# A helical minibinder against an AsnC family regulator

The surface covered by this minibinder had two adjoining parts: a helical face that mixed aliphatic and polar side chains, and a set of strands that carried positive charge. It belonged to an AsnC family transcriptional regulator from Actinomycetes, and the sequence used may represent a single domain. All structures and changes in binding described here came from a computational assessment of predicted interfaces, and none was measured.

Target sequence: MEEAVGSGGPVTGGAWTFLSNHAHVLLCLADDPDQTLPVIAGRVGVTSRAVQLIMVDLIAGGYVERTKVGRRNHYRVNRDGLLRHPLEAGHRVGELIAALGSGGRDPGQGAVGGGDLGELPDQA

Starting binder, 89 residues: SEKIRILRELQALLVGNLRKYSDETIEKIKNLLEEIYELFGDPRGLELKNEVKRIVKARKSGKISEEEFDNRMFNVYEDVSNILDEELQ

In silico complex, binder last:
């Protein structure tokens, strides 16, 4: 017995969502890489422990890089990471962020295109 | 190296999401953190040992919830992981 009645997303009681909570955490981090895990948990709608486990998965898989900044961690999303399901073959995390989140919002923070205008790739 | 082995062991002890940190597990974590300081001169070992002591004391006195305890112990796990990442560069 392995499949619970309900959604593949463990957090929304009687409702389902299109994306896994791993994807939701990635979207939160793309929006703000300096959030704490309890804040992310509130935004995703899961326990802090669930986010802790998701973060371990994402870092181990190379999708998130953690660095210490003062007394907080900075969680950089690796936009080049390949999506993991065979139906998603050939697509990368950056495409997910661009479609659903703030993929274009972070160009000014360490991005190669500091002069990006949001919708154009930085050729320089 | 022996520092890397100890840091990996610390990671394993600190990531136990189904575990209630037994007194024995807590003592082992504190001893390994002390070894990071005593054997390799990294002061973050002692800093983290002291933080674990404070976290455990706060739980035993009822000053923090089990959720807050888990969050603070996960921060220790992350700090250990950051040290390990430095060593693996």

The binder relied mainly on its fourth helix. On the target's helical face, binder Phe74 lay against Leu37, Gln52 and Val56, and binder Tyr77 also touched Val56. Binder Glu67 and Asn71 hydrogen-bonded to target Ser48 and Gln52, respectively. Farther along, binder Glu78, Asp79, Ser81 and Asn82 met the target's strand residues Arg66, Lys68, Asn73 and Tyr75. The binder's first helix reached target Arg49.

In each round, a script introduced mutations into the best design so far, the incumbent, and the variant was compared with it.

## The polar contacts and Phe74

Round 1 combined E78W and D79Q in the binder, and the predicted verdict was much worse binding. Glu78 had formed a salt bridge with target Arg66 and hydrogen bonds with Asn73 and Tyr75, while Asp79 had paired with target Lys68. The variant could not be placed reliably on the target. Removing both acids from a basic patch was a plausible cause, as was the bulk of the tryptophan.

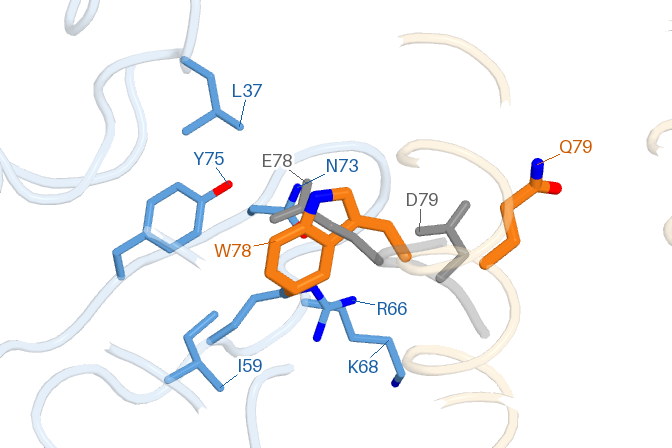
E78W and D79Q, with old side chains in gray and new ones in orange, beside target Arg66, Lys68, Asn73 and Tyr75 in blue. The close-ups each come from a single predicted structure, whose polar contacts are dashed; some don't hold up in repeat predictions, and the text doesn't count them.

With N17D and F74A in round 2, binding was expected to fall far below that of the incumbent. Binder Asn17 had rested against target Arg49 and made a backbone hydrogen bond to it, and Phe74 had covered target Leu37, Gln52 and Val56. No dependable arrangement of the complex emerged. Alanine probably left much of the ring's space empty, although its effect could not be separated from that of N17D.

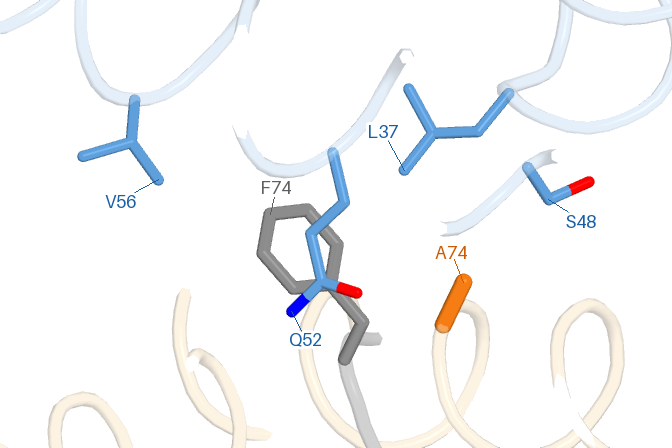
F74A beside target Leu37, Ser48, Gln52 and Val56.

Round 3 tested N71E alone, and the variant's computed affinity decreased. The binder's asparagine had hydrogen-bonded to target Gln52, and with glutamate the binding geometry became uncertain. Glutamate is longer and its charged side chain cannot donate a hydrogen bond, which may have mattered in the interface as it then stood.

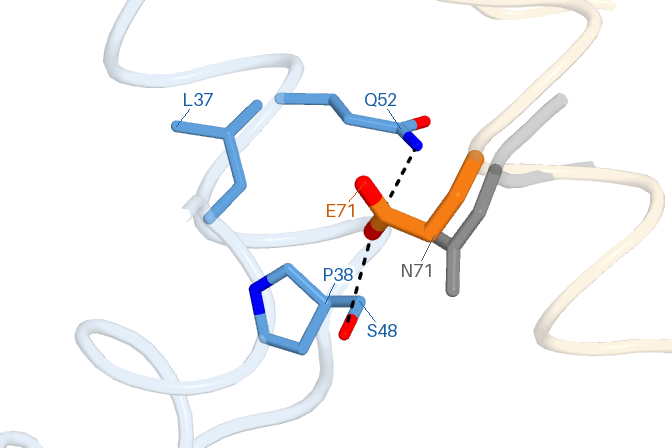
N71E near target Leu37, Pro38, Ser48 and Gln52.

Had round 4's S81D and D85P been adopted, the target was predicted to be held more weakly. Binder Ser81 had hydrogen-bonded to target Arg66, which Asp85 only grazed, and the variant found no convincing placement. Proline lacks the backbone amide hydrogen that a helix uses, so it may have disturbed the end of the fourth helix. Replacing the serine could also have contributed.

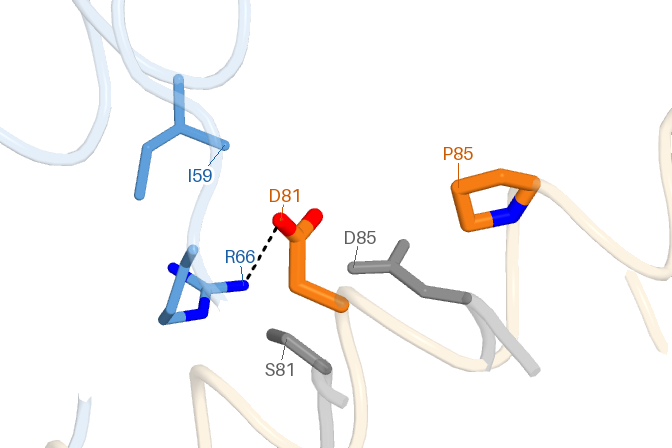
S81D and D85P near target Ile59 and Arg66.

For N71S and D85S in round 5, the modelled verdict was a large loss of binding. The mutations removed the amide that had met target Gln52 and an acid at the fringe of target Arg66, and the complex was left unresolved. Since Asp85 had made so little contact, the shorter reach of serine at binder position 71 seemed the likelier cause.

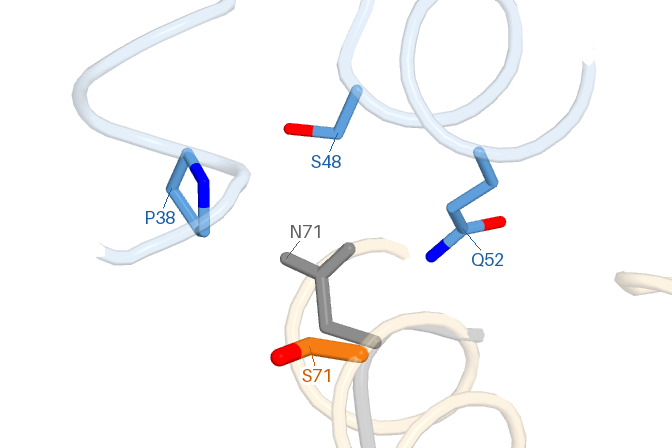
N71S with target Pro38, Ser48 and Gln52.

Once N71S was paired with D79W in round 6, binding was expected to decrease sharply relative to the incumbent. The binder gave up the side chains that had bonded to target Gln52 and Lys68, and no trustworthy structure showed what replaced those contacts. Tryptophan offered the lysine no countercharge, but the shared N71S mutation left its part in the loss uncertain.

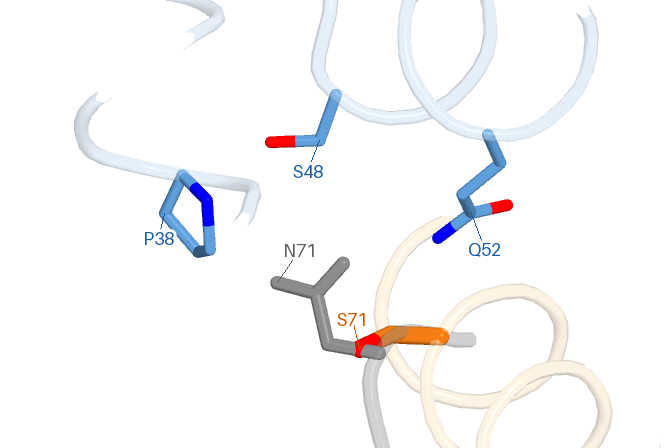
The N71S mutation of round 6 beside target Pro38, Ser48 and Gln52.

## Where the target's strands met its helical face

Round 7 introduced E78D and N82E, and predicted affinity dropped steeply. Binder Glu78 had linked target Arg66, Asn73 and Tyr75, and Asn82 had hydrogen-bonded to the same arginine. The variant had no well-defined binding mode. Extra negative charge near an arginine was apparently insufficient, perhaps because side-chain length and hydrogen-bond geometry also mattered.

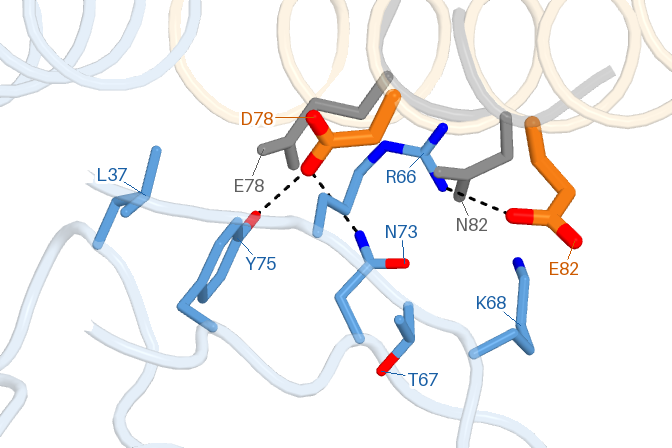
E78D and N82E among target Arg66, Thr67, Lys68, Asn73 and Tyr75.

With E78R and D85E in round 8, the binder was predicted to hold the target far more weakly. Arginine replaced the salt-bridge partner of target Arg66, whereas D85E kept the charge of a marginal contact. The binder's position was again uncertain, so repulsion between the two arginines remained only an inference.

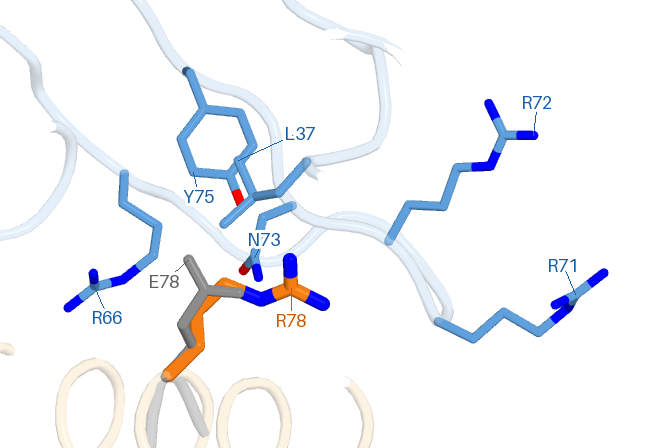
E78R, with the variant laid onto the earlier design's pose, near target Arg66, Arg71, Arg72, Asn73 and Tyr75.

Round 9 made the single mutation Y77W, and the predicted verdict was improved binding. Tyrosine had touched target Val56, while tryptophan reached both Val56 and Arg66. Binder Val15 gained contact with target Gln52, Glu78 settled against target Asn73, and Ser81 added a backbone hydrogen bond with target Arg66. In exchange, Phe74 left target Val56, and Glu78 lost its packing and salt bridge with Arg66.

The larger indole ring probably spanned the target's helix and strand more fully, and the Glu78 salt bridge appeared dispensable in this setting. The Y77W variant became the incumbent.

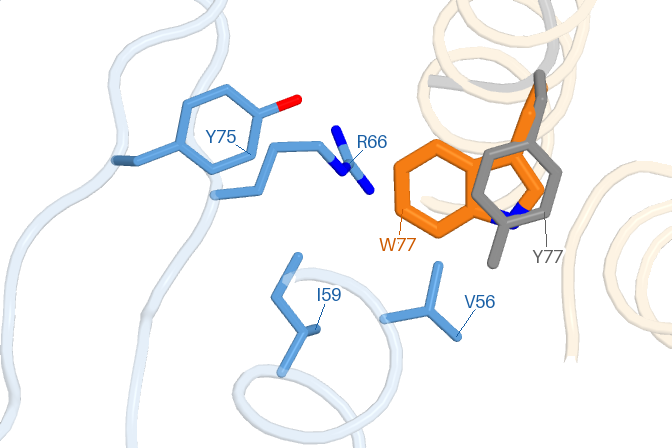
Y77W beside target Val56, Ile59, Arg66 and Tyr75.

Once D70N and E78L were added in round 10, binding was expected to rise far above that of the incumbent. Binder position 70 kept its backbone hydrogen bond to target Gln52 but no longer leaned on Arg49. At position 78, glutamate's contacts with target Asn73 and Tyr75 gave way to leucine packing against Arg66. The binder also shifted, bringing its Arg19 onto target Leu53 and its Phe74 onto target Met55 and Val56. The contacts of Val15 with target Gln52, and of Trp77 and Ser81 with target Arg66, were lost.

An arginine has a hydrocarbon stem as well as a charged tip, and a compact nonpolar residue may have suited that stem. Neither mutation was tested alone, however, so the credit could not be divided. Both were carried forward with Y77W.

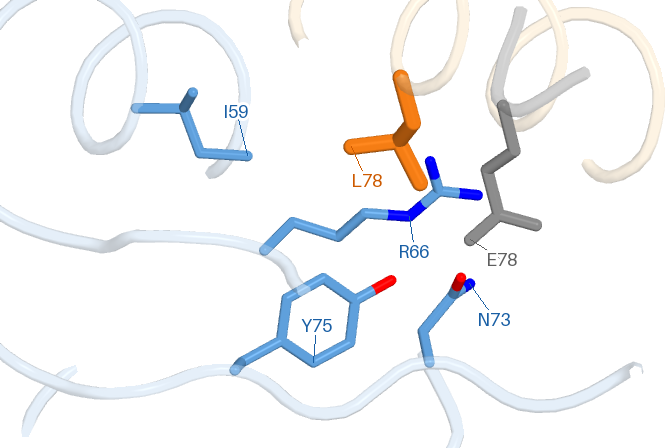
E78L beside target Ile59, Arg66, Asn73 and Tyr75.

## The rim around target Ser48 and Arg49

In round 11, the R19W and E67W variant's computed affinity decreased. Binder Arg19 had made a backbone hydrogen bond to target Arg49 and lain against Leu53, whereas Trp19 rested on Arg49 and hydrogen-bonded to Gln52. Trp67 exchanged a hydrogen bond to target Ser48 for packing against Pro38 and Ser48, and binder Asn71 lost its bond to Gln52. The new aromatic contacts apparently did not repay the interactions they displaced.

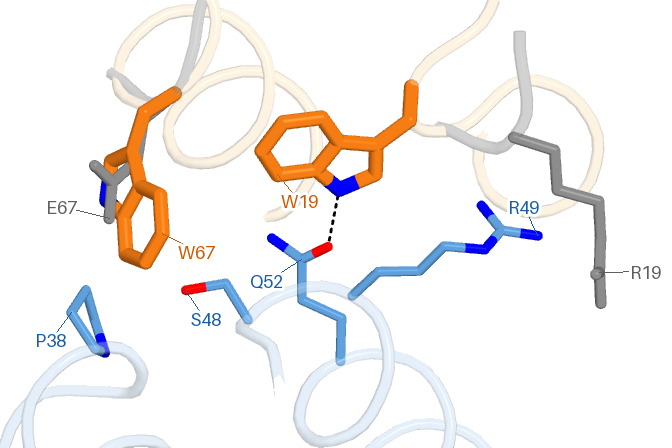
R19W and E67W, with the old binder laid onto the new pose, near target Pro38, Ser48, Arg49 and Gln52.

Had the binder taken on K20E and V56A from round 12, its predicted hold on the target would have been much weaker. Lys20, in a loop, had only brushed target Arg49, and Glu20 made no lasting contact. The binder's own position 56, in its third helix, had no steady contact before or after. Yet neighbouring Arg19 lost its interactions with target Arg49 and Leu53, suggesting an indirect effect of loop charge or of packing within the binder.

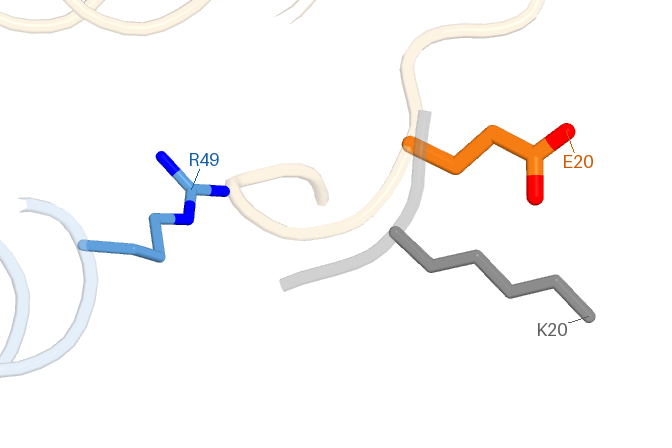
K20E near target Arg49.

## The binder's fourth helix and its neighbours

For D79F alone in round 13, the modelled verdict was much worse binding. In the incumbent, binder Asp79 formed salt bridges with both Arg66 and Lys68 of the target. Phenylalanine could form neither, and the variant could not be positioned with confidence. This single mutation gave the clearest evidence that the basic patch favored an acid at position 79.

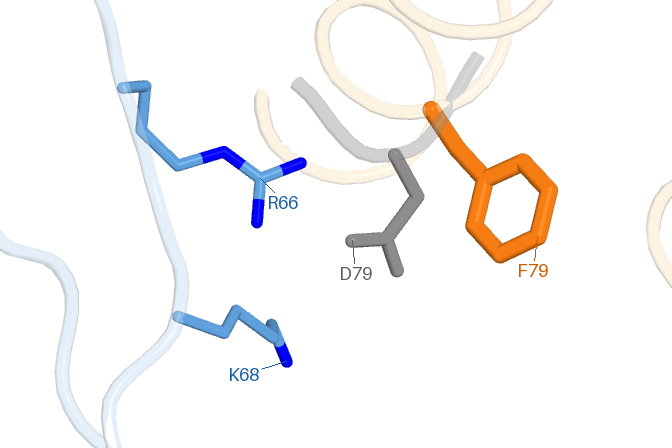
D79F beside target Arg66 and Lys68.

With N71Y and W77Y in round 14, binding was expected to decrease greatly from the incumbent's level. Binder Tyr71 lay against target Leu37 in place of the hydrogen bond to Gln52. Trp77 had by then covered target Val56 and Ile59, while the restored tyrosine reached only Val56. That smaller footprint agreed with the preference for tryptophan in round 9, though N71Y may have shared in the loss.

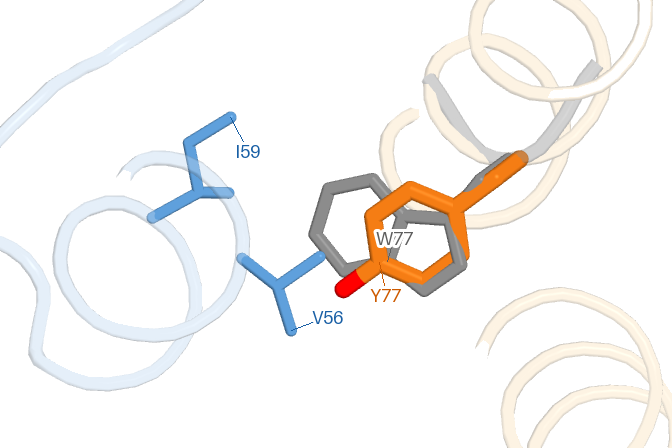
W77Y beside target Val56 and Ile59.

Round 15 brought L18D and L78Y, and the variant's predicted affinity fell a long way. Binder Leu18 had packed against target Leu53 and made a backbone hydrogen bond to Arg49, and Leu78 had rested on target Arg66. No reliable complex was obtained. A charge beside Leu53 could have been costly, as could a large ring where leucine had fitted.

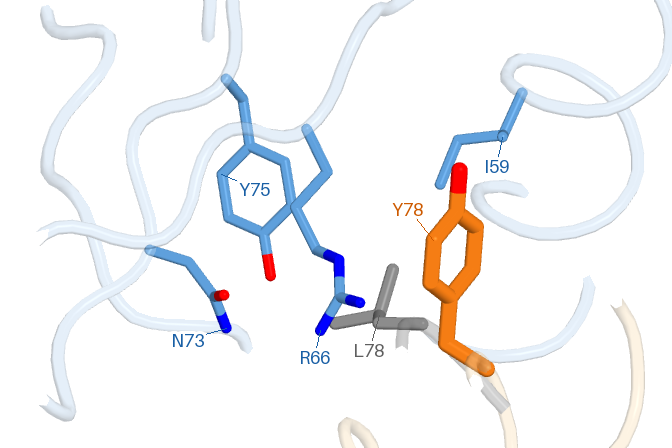
L78Y among target Ile59, Arg66, Asn73 and Tyr75.

With L18R and K20I in round 16, the target was expected to be held much more loosely. Neither new residue kept a steady contact, so Leu18's interactions with target Arg49 and Leu53 disappeared along with Lys20's faint touch. Binder Arg19 also let go of both residues, although Asn70 gained packing against Arg49. As in round 12, a large predicted loss accompanied Arg19's release, suggesting that the end of the first helix served as an anchor.

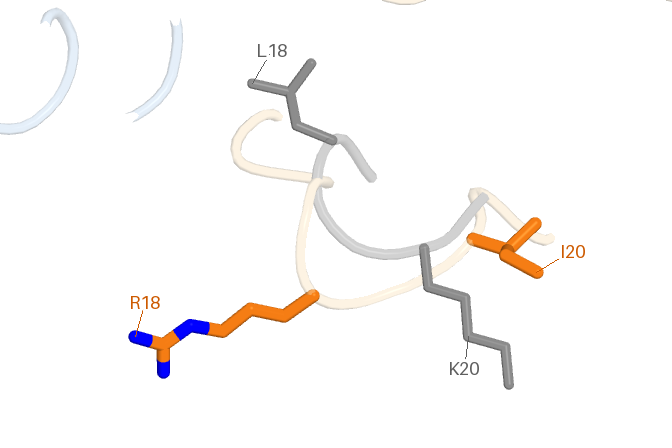
L18R and K20I, with the old binder laid onto the new pose and no target residue close enough to be drawn.

Round 17 paired R59Y with N71E, and the computed verdict was improved binding. Binder position 59, in the third helix, made no steady target contact with either side chain. Glu71 gave up the hydrogen bond to target Gln52 and lay against Ala124, at the end of the target chain.

These contacts did not readily explain the gain, and N71E alone had been unfavorable in round 3. The shifted interface may have accommodated glutamate better, or Tyr59 may have acted indirectly. Both mutations entered the incumbent.

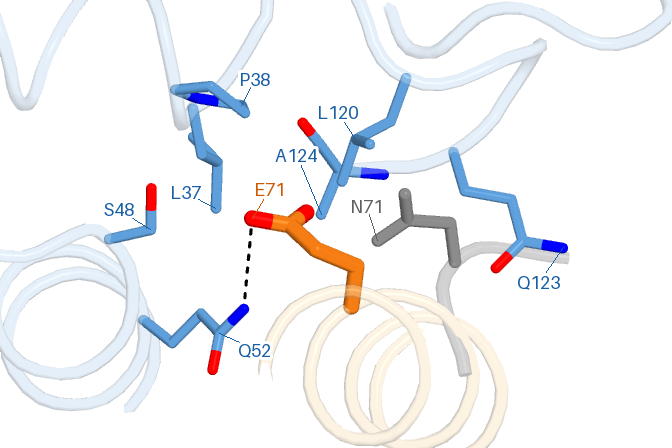
N71E near target Ser48, Gln52, Leu120, Gln123 and Ala124.

Once E67D and D79A were made in round 18, binding was expected to drop far below the new incumbent's. The shorter Asp67 only skimmed target Ser48 and Gln52, where glutamate had hydrogen-bonded to Ser48. Ala79 lost the salt bridges to target Arg66 and Lys68 and made no stable contact in return. The result fitted the earlier replacements of Asp79, although lost reach at position 67 could have added to it.

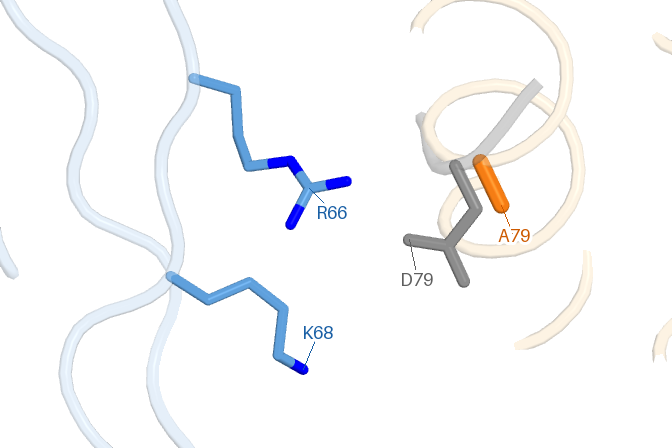
D79A beside target Arg66 and Lys68.

Round 19 tested S81T, and the variant's predicted affinity was roughly maintained. Binder Ser81 no longer had a steady target contact, and threonine only just reached target Ile59. The added methyl group seemed to bury too little surface to matter, and the incumbent was retained.

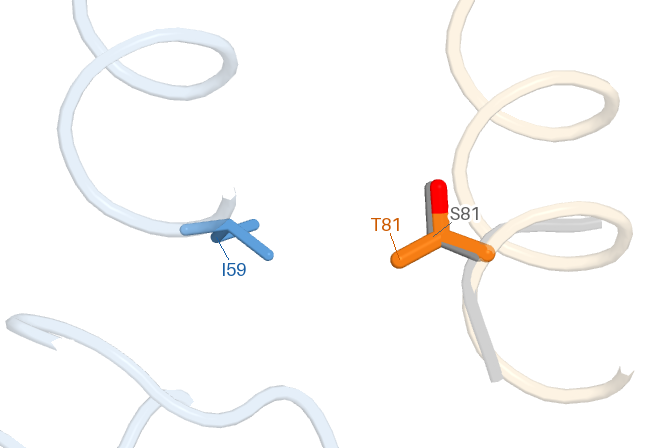
S81T near target Ile59.

## The interface as a whole

The best design was the incumbent from round 17, carrying R59Y, D70N, N71E, Y77W and E78L. It was predicted to bind far better than the starting design, and its interface was modelled with confidence.

Final binder sequence: SEKIRILRELQALLVGNLRKYSDETIEKIKNLLEEIYELFGDPRGLELKNEVKRIVKAYKSGKISEEEFNERMFNVWLDVSNILDEELQ

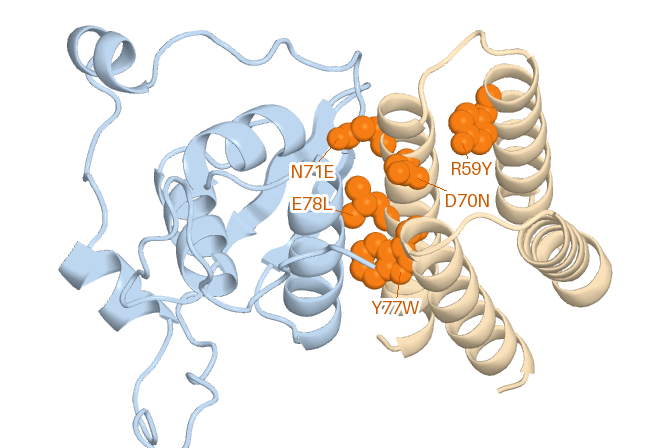
The whole final complex, with the target in pale blue, the binder in pale orange and the side chains that differ from the start as orange spheres.

The predictions favored a nonpolar centre on the binder's fourth helix. Phe74 covered target Leu37, Gln52, Met55, Val56 and Ala124, tryptophan at 77 spanned target Val56 and Ile59, and leucine at 78 lay against target Arg66. Around that centre they favored polar residues of suitable reach: aspartate at 79 for target Arg66 and Lys68, glutamate at 67 for target Ser48, and asparagine at 82 for target Arg66. Binder Asn75, never varied, hydrogen-bonded to target Asn73. On the first helix, Val15 touched target Val56, while Leu18 and Arg19 packed against target Leu53 and made backbone hydrogen bonds to Arg49.

The predictions disfavored removing the acid at binder position 79. On the weaker evidence of paired mutations, they also disfavored shrinking Phe74, putting an aromatic residue, arginine or aspartate at 78, introducing proline into the fourth helix, and disturbing positions 18 to 20. The preference at position 71 depended on its surroundings, since glutamate was favored only in the remodelled interface and in the company of Tyr59.